# Substitution by substitution: a minibinder and its target

The target is a putative signal-transduction protein containing cAMP-binding and CBS domains, from Chloracidobacterium.

Target sequence, possibly a single domain: MTSDFDFISGDATVRQALELMNQTRVHCLIVLPRDEYDAHGIITDRDIVYKVIATGGNLDKAHVHQVMTKPMFFVEPLHDIRAIARLLRAHKLTRAPVVEVGKIIGIVSITDIIRHFR

Starting minibinder: MSKEKIKKLAEKLLKALEKLQKKYGSEFSDEEKKIILEVKIDFFEFYIKNKSEETLKMQLKSFVSLAGDNASKEERKKLIEKLKEEARELRKQ

Co-folded model of the target and the binder:
Amino acid sequence: MTSDFDFISGDATVRQALELMNQTRVHCLIVLPRDEYDAHGIITDRDIVYKVIATGGNLDKAHVHQVMTKPMFFVEPLHDIRAIARLLRAHKLTRAPVVEVGKIIGIVSITDIIRHFR
Amino acid sequence: MSKEKIKKLAEKLLKALEKLQKKYGSEFSDEEKKIILEVKIDFFEFYIKNKSEETLKMQLKSFVSLAGDNASKEERKKLIEKLKEEARELRKQ
């Protein structure tokens, strides 16, 4: 589990998201809710490559909320490792935020899962 | 206060699940239909008992979003799979 994430507004441009990822050396950003009833979202460098760059999109005109996945999928520390593996498979993800007491405390990845079974 | 927000989110989820089942019920497997029914019947025991209020609010917001009127088939499957894993976790206790 790692602390490789940061936060961004859904109103930010995709270029701003890419610049923040580079500056903070993270591969994903958690997208802030719009209001108290809204869910968090998540945007990754993979999302930007597949949804914007690969399609010829303009990084300066595309916005985070247009590219992100919402709701943000997450797991909890109490989930056993096999449950996490099943959830990552079902959601077609290689990693997911870990949430404890309403706070994102890290990211769990396929690499973390494999390490556990060595 | 926090409990009132959780109650509102839970009511939204239950209503959304009912609409989802009415509209897309033919697309759900028997196991998926069973999970939805279990959530409707035992919702408060199933989810409220074992989470902090903060995490529960985040999870309910996620469920409401996935169960929305504009939810894709993929989003509906993600919701059901998450509900299945939560059910497994609760049964361990």

Every structure and outcome here is a computed prediction, and no affinity has been measured.

## 1. E86D

The starting design is our first template, the best design so far, and it has no reliable pose from which to read contacts. Should E86D, which shortens an acidic side chain in the binder's helix 5, be avoided?

Yes, predicted binding drops. The variant cannot be placed reliably either, so no contact explains why. We keep E86.

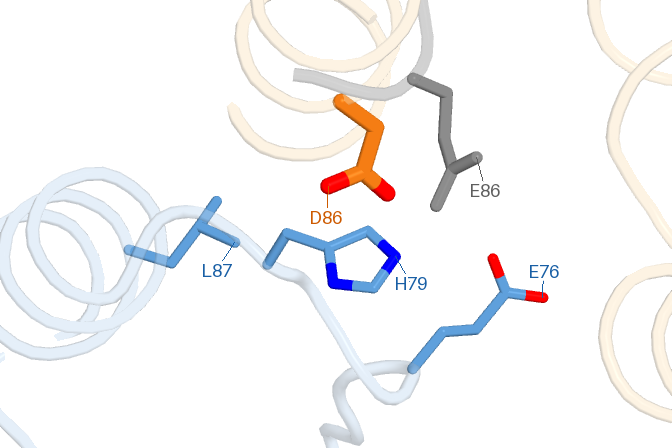
E86D near target E76, H79 and L87, with the old side chain gray, the new one orange and target residues blue. Dashes in these pictures mark polar contacts in a single prediction; the text goes by what most predictions agree on, which may be fewer bonds.

## 2. S62N

Binder S62, in helix 4, likewise has no contacts we can trust. So, is S62N bad news for binding?

No, good news: predicted binding rises. A definite pose appears, with N62 resting against target P71 and hydrogen-bonding to the backbone of target M72. The longer amide plausibly reaches a partner that serine cannot. S62N joins the template.

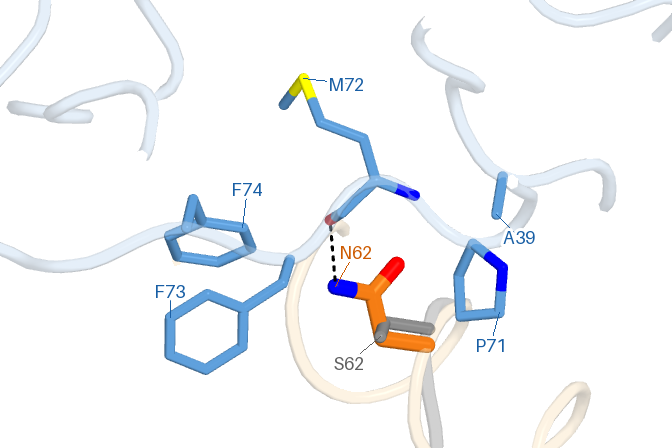
S62N with target A39, P71, M72, F73 and F74.

## 3. K61G

Next door, binder K61 hydrogen-bonds to the backbone of target E36 and lies against target Y37 and A39. Is the K61G variant tighter or looser than the template?

Much looser, by prediction, and without a dependable pose. Glycine removes a positive side chain suited to this acidic target loop, and may also destabilize helix 4. K61 stays.

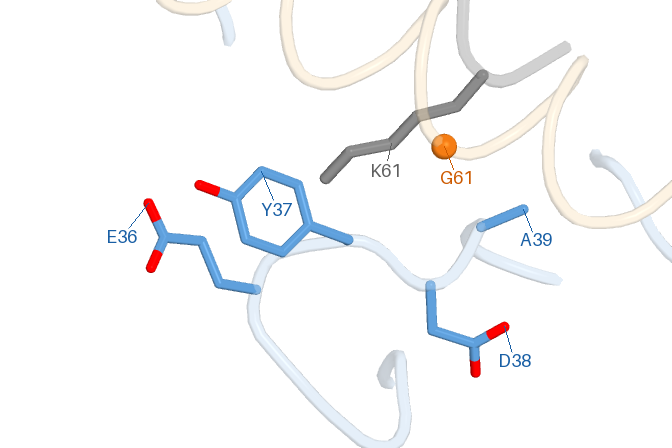
K61G beside target E36, Y37, D38 and A39.

## 4. E85M

Binder E85, in helix 5, touches target A83 and L87 and forms a salt bridge with target R86. True or false: E85M weakens binding.

True, predicted binding weakens, and the pose becomes uncertain. Methionine could suit the nonpolar neighbors, but it cannot pair with arginine's charge, which probably matters more. We keep E85.

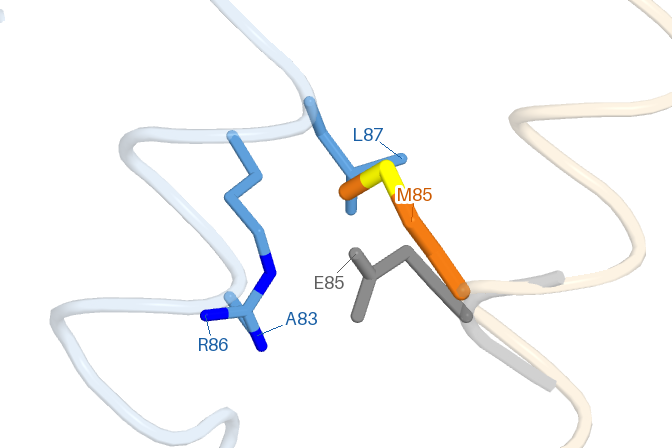
E85M, overlaid on the earlier pose, with target A83, R86 and L87.

## 5. Q59E

Binder Q59, in helix 4, leans on target F74. Should Q59E, which adds a negative charge with little change of shape, be avoided?

No, it greatly boosts predicted binding. E59 still leans on F74, and its charge now sits near target E76. Two neighboring acids would ordinarily repel, so the contacts do not explain this gain. The template now carries Q59E/S62N.

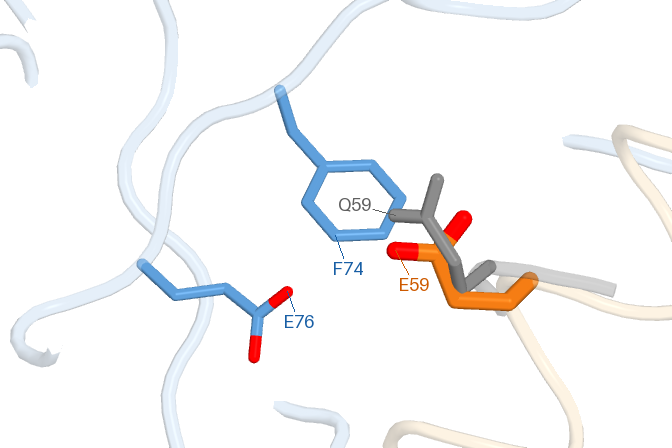
Q59E beside target F74 and E76.

## 6. K78E

Binder K78, in helix 5, lies against target F73 and H91. Is reversing its charge with K78E bad news for binding?

No, the news is neutral: predicted binding is about the same. E78 has no lasting contact, and the binder shifts. Its K57 meets target Y37, and its D69 gains a backbone hydrogen bond and a salt bridge with target R34. Meanwhile, binder K61 loses its bond to target E36, binder E75 leaves target T69, and binder E59 moves away from target E76. Gains and losses may roughly cancel. The template keeps K78.

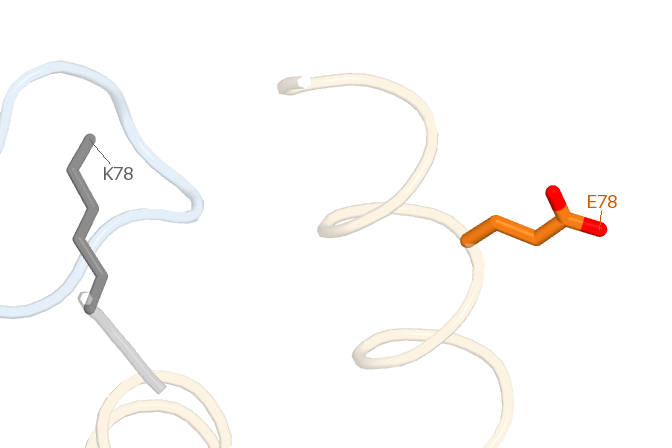
K78E, with the old binder overlaid on the new pose and no target residue close enough to draw.

## 7. F46L/E81R

Binder F46, in helix 3, touches target L78, while binder E81, in helix 5, touches target A90 and H91. Does F46L/E81R bind more tightly or more loosely than the template?

More loosely, in the prediction. R81 keeps both neighbors, but L46 makes no consistent contact, and binder E85 loses its packing against target R86. The smaller leucine may fall short of L78, or the new arginine may disturb helix 5; this round cannot separate them. Neither is kept.

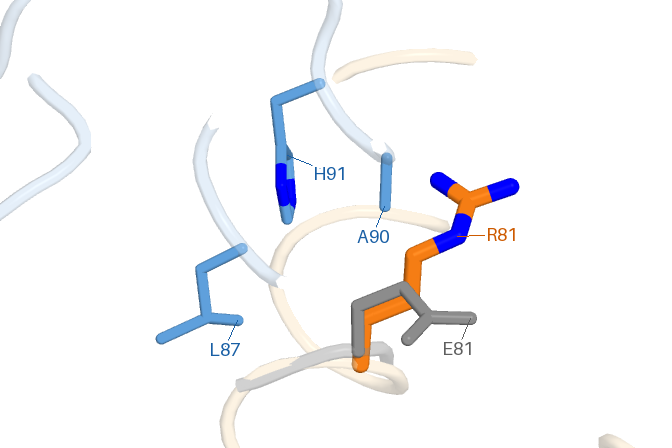
E81R with target L87, A90 and H91.

## 8. T55K

Binder T55, in helix 4, hydrogen-bonds to the target backbone at V101 and G102. True or false: T55K makes a weaker binder.

True, it is predicted to be far weaker, with no trustworthy placement. Threonine holds its hydroxyl close to the helix, and a long, flexible lysine probably cannot reproduce that snug fit. T55 stays.

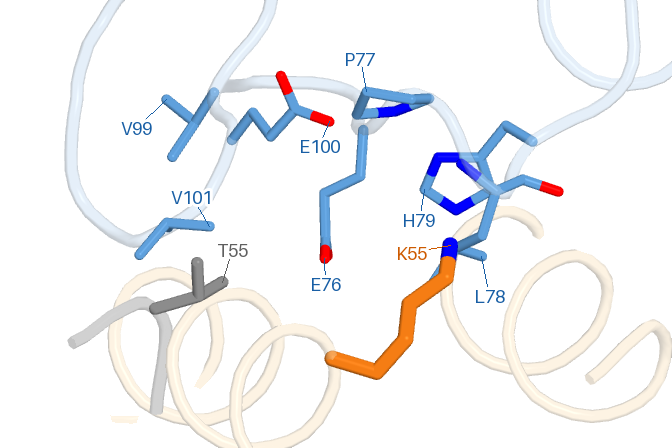
T55K, overlaid on the earlier pose, with target E76, P77, L78, H79, V99, E100 and V101.

## 9. S65K

Farther along helix 4, binder S65 sits against target P71. Should S65K be avoided?

Yes, predicted binding drops sharply, and no clear pose remains. A site that accommodates serine so near the proline ring may have no room for a long, charged side chain. We keep S65.

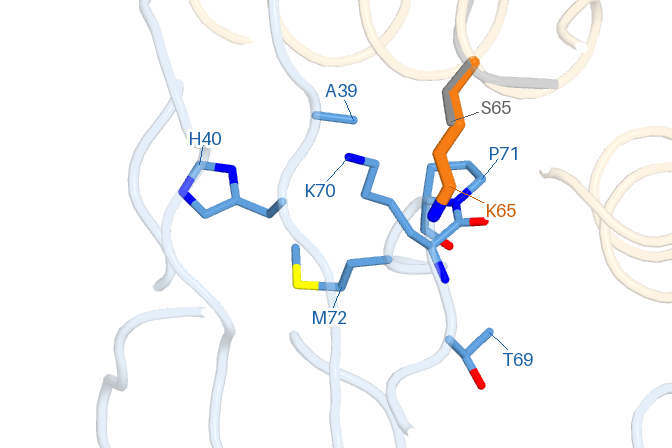
S65K, overlaid on the earlier pose, with target A39, H40 and T69 through M72.

## 10. E85I

In the current template, binder E85 touches target A83, R86 and L87 and pairs with the charge of R86. Is E85I bad news?

Yes, predicted binding suffers badly. I85 still touches R86 and L87, but the salt bridge and the A83 contact are gone, and binder K92 now lies near the similarly charged R86. As with methionine, nonpolar packing seems unable to replace the charge pair. E85 stays.

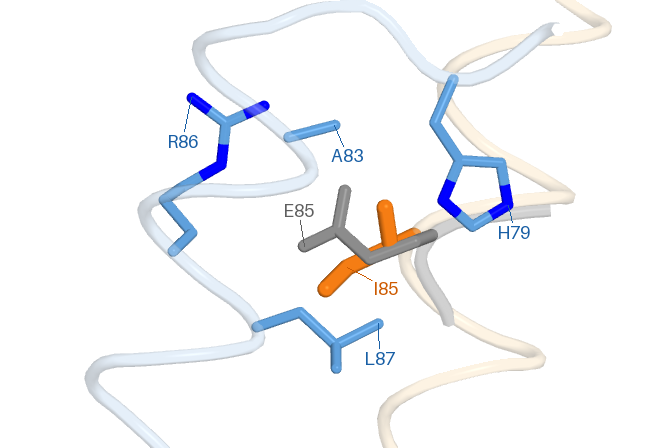
E85I with target H79, A83, R86 and L87.

## 11. F46Y/R88E

Binder F46 contacts target L78, and binder R88, in helix 5, rests against target R86 although both are positive. Is F46Y/R88E tighter or looser than the template?

Far looser, the prediction says, and its position is unresolved. Relieving a repulsion sounds helpful, but the added tyrosine hydroxyl may suit L78 poorly, or another glutamate may upset an already acid-rich stretch of helix 5. Neither substitution can be blamed alone, and both are dropped.

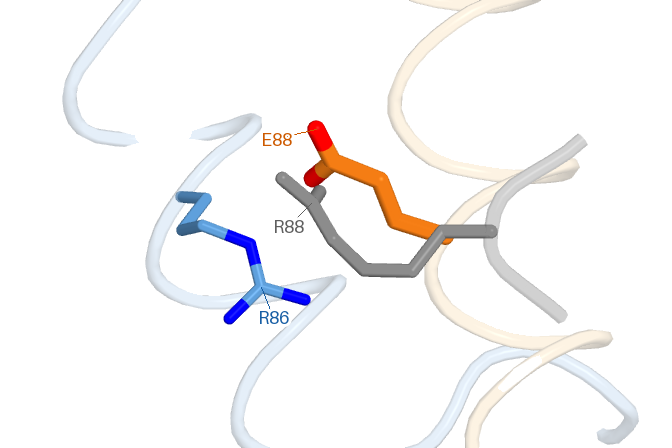
R88E, overlaid on the earlier pose, beside target R86.

## 12. N50I

Binder N50, in helix 3, only grazes target L78. True or false: N50I weakens binding.

True, modelled binding is much weaker, with no convincing pose. Isoleucine might seem a natural partner for leucine, and so faint a contact does not explain the loss. Perhaps asparagine helps the helix turn into the following loop. We keep N50.

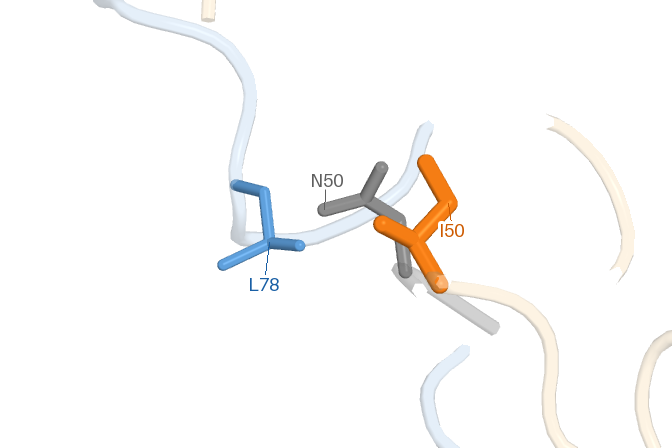
N50I beside target L78.

## 13. N50W/K92R

Binder N50 brushes target L78, while binder K92, in helix 5, forms a salt bridge with target D80. Should N50W/K92R be avoided?

Yes, predicted binding falls steeply, and the pose is no longer dependable. Arginine preserves the charge, so the previous round casts suspicion on the bulky tryptophan, although neither substitution is tested alone. The template is unchanged.

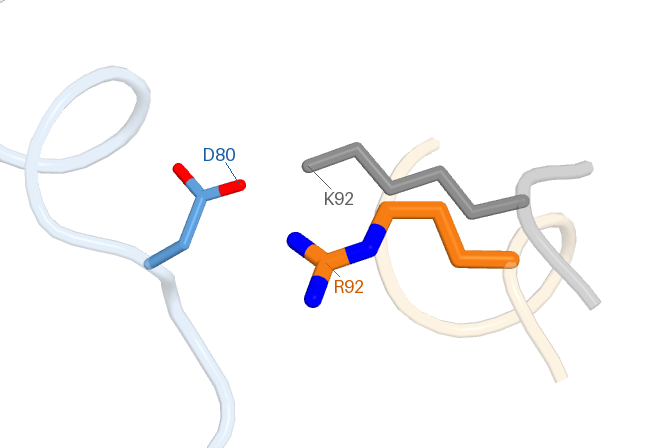
K92R, overlaid on the earlier pose, beside target D80.

## 14. E59W

Binder E59 touches target F74 and lies near the negative charge of target E76. Is the aromatic substitution E59W bad news for binding?

Yes, computed binding suffers greatly, and the binder has no clear placement. Tryptophan could in principle stack with phenylalanine, but it may be too large for this spot. E59 stays.

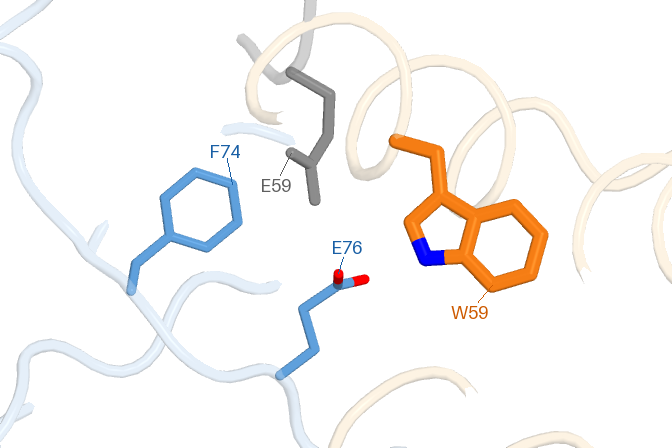
E59W, overlaid on the earlier pose, with target F74 and E76.

## 15. E59F/E81K

Recall that binder E59 sits by target F74 and E76, and binder E81 by target A90 and H91. Is E59F/E81K tighter or looser than the template?

Much looser, by prediction, with no reliable pose. This echoes the earlier rounds with a ring at position 59 or a positive charge at 81, so either substitution could contribute. Both glutamates stay.

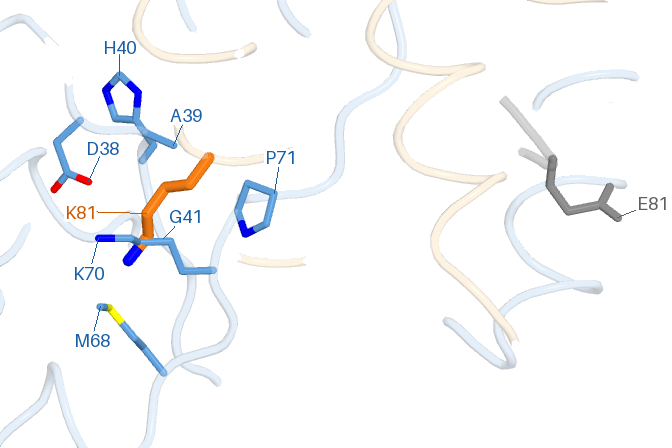
E81K, overlaid on the earlier pose, with target D38 through G41, M68, K70 and P71.

## 16. E75T

Binder E75, early in helix 5, rests against target T69. True or false: E75T makes a weaker binder.

True, it is expected to be far weaker, and its pose is uncertain. Threonine is shorter, uncharged and less favorable in a helix, any of which might matter; the T69 contact alone hardly explains the loss. We keep E75.

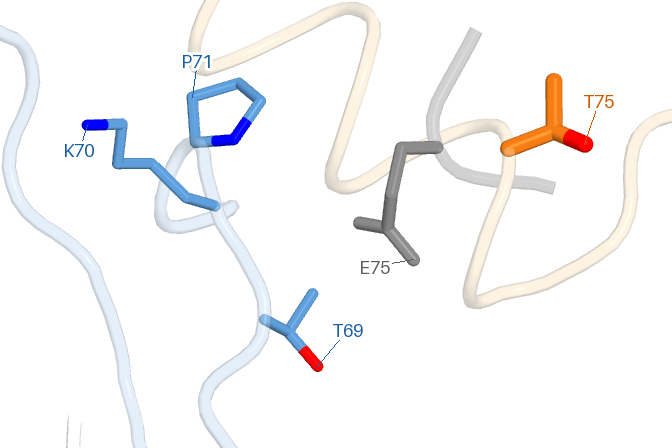
E75T, overlaid on the earlier pose, with target T69, K70 and P71.

## 17. T55S/E85K

Binder T55 bonds to the backbone of target V101 and G102, and binder E85 pairs with target R86. Should T55S/E85K be avoided?

Yes, predicted binding drops a long way, leaving no credible pose. Lysine would put a positive charge opposite R86, a likely cost given the other substitutions at 85. Serine keeps a hydroxyl, though the missing methyl group could matter too. Neither is carried forward.

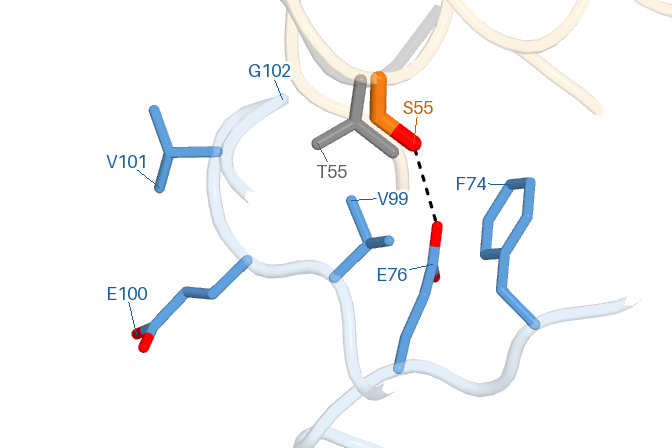
T55S with target F74, E76 and V99 through G102.

## 18. F46L/E85D

Binder F46 meets target L78, while binder E85 meets target A83, R86 and L87. Is trimming both side chains with F46L/E85D bad news?

Yes, modelled binding suffers severely, and the placement is doubtful. Aspartate keeps the charge but may lack the reach to pair with R86. F46L also appeared in an earlier weaker pair, however, so the cause stays ambiguous. The template stands.

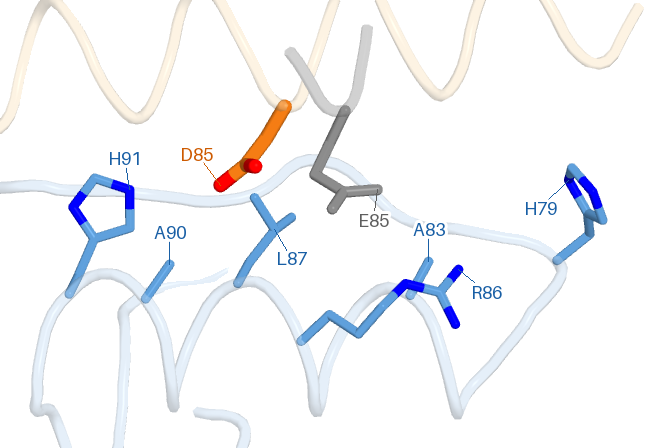
E85D with target H79, A83, R86, L87, A90 and H91.

## 19. F43K/A87L

Binder F43 lies in a loop and binder A87 in helix 5, and neither touches the target consistently. Is F43K/A87L tighter or looser than the template?

Tighter, by prediction. Neither new side chain makes a lasting target contact, and binder E85 loses touch with target A83, so the contacts do not explain the gain. Lysine may suit the loop better, or leucine may steady the binder's fold. Both join the template.

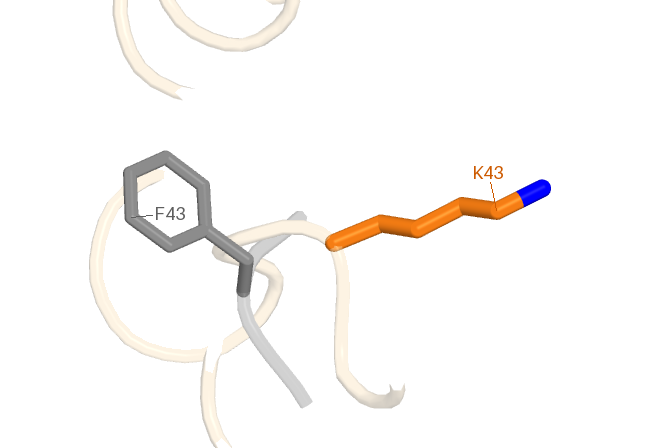
F43K, with no target residue close enough to draw.

## What does this target want from a binder?

The best design overall carries F43K/Q59E/S62N/A87L. It is predicted to bind far better than the start, with a confidently modelled interface.

Final sequence: MSKEKIKKLAEKLLKALEKLQKKYGSEFSDEEKKIILEVKIDKFEFYIKNKSEETLKMELKNFVSLAGDNASKEERKKLIEKLKEELRELRKQ

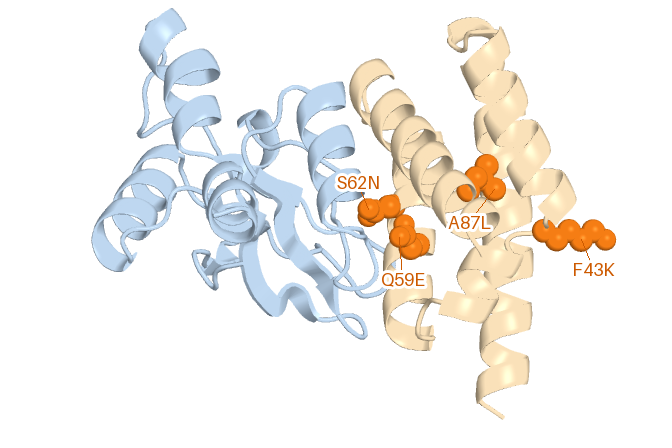
The whole final complex, with the target pale blue, the binder pale orange and side chains that differ from the start as orange spheres.

The predictions favor an interface carried by binder helices 4 and 5. Helix 4 supplies polar side chains that bond to the target's backbone: T55 to target V101 and G102, K61 to target E36, and N62 to target M72. Around them, binder M58 and E59 cover target F74, while the small S65 and its neighbor L66 meet target P71. At position 59, glutamate is favored over glutamine despite the nearby target acid.

On helix 5, the predictions favor glutamate at 85, paired with target R86, and glutamate over threonine at 75. Binder E81 lies against target L87, A90 and H91, though it is never changed alone, while position 78 tolerates a charge reversal with a shift in pose. Further salt bridges join binder K92 to target D80 and the binder's loop residue K51 to target E76.

What should we avoid? The predictions disfavor glycine at binder position 61, lysine at 55 or 65, tryptophan at 59, isoleucine at 50 and nonpolar replacements at 85. Paired substitutions suggest, less firmly, keeping binder F46 against target L78 and adopting K43 and L87 together, away from the contact surface.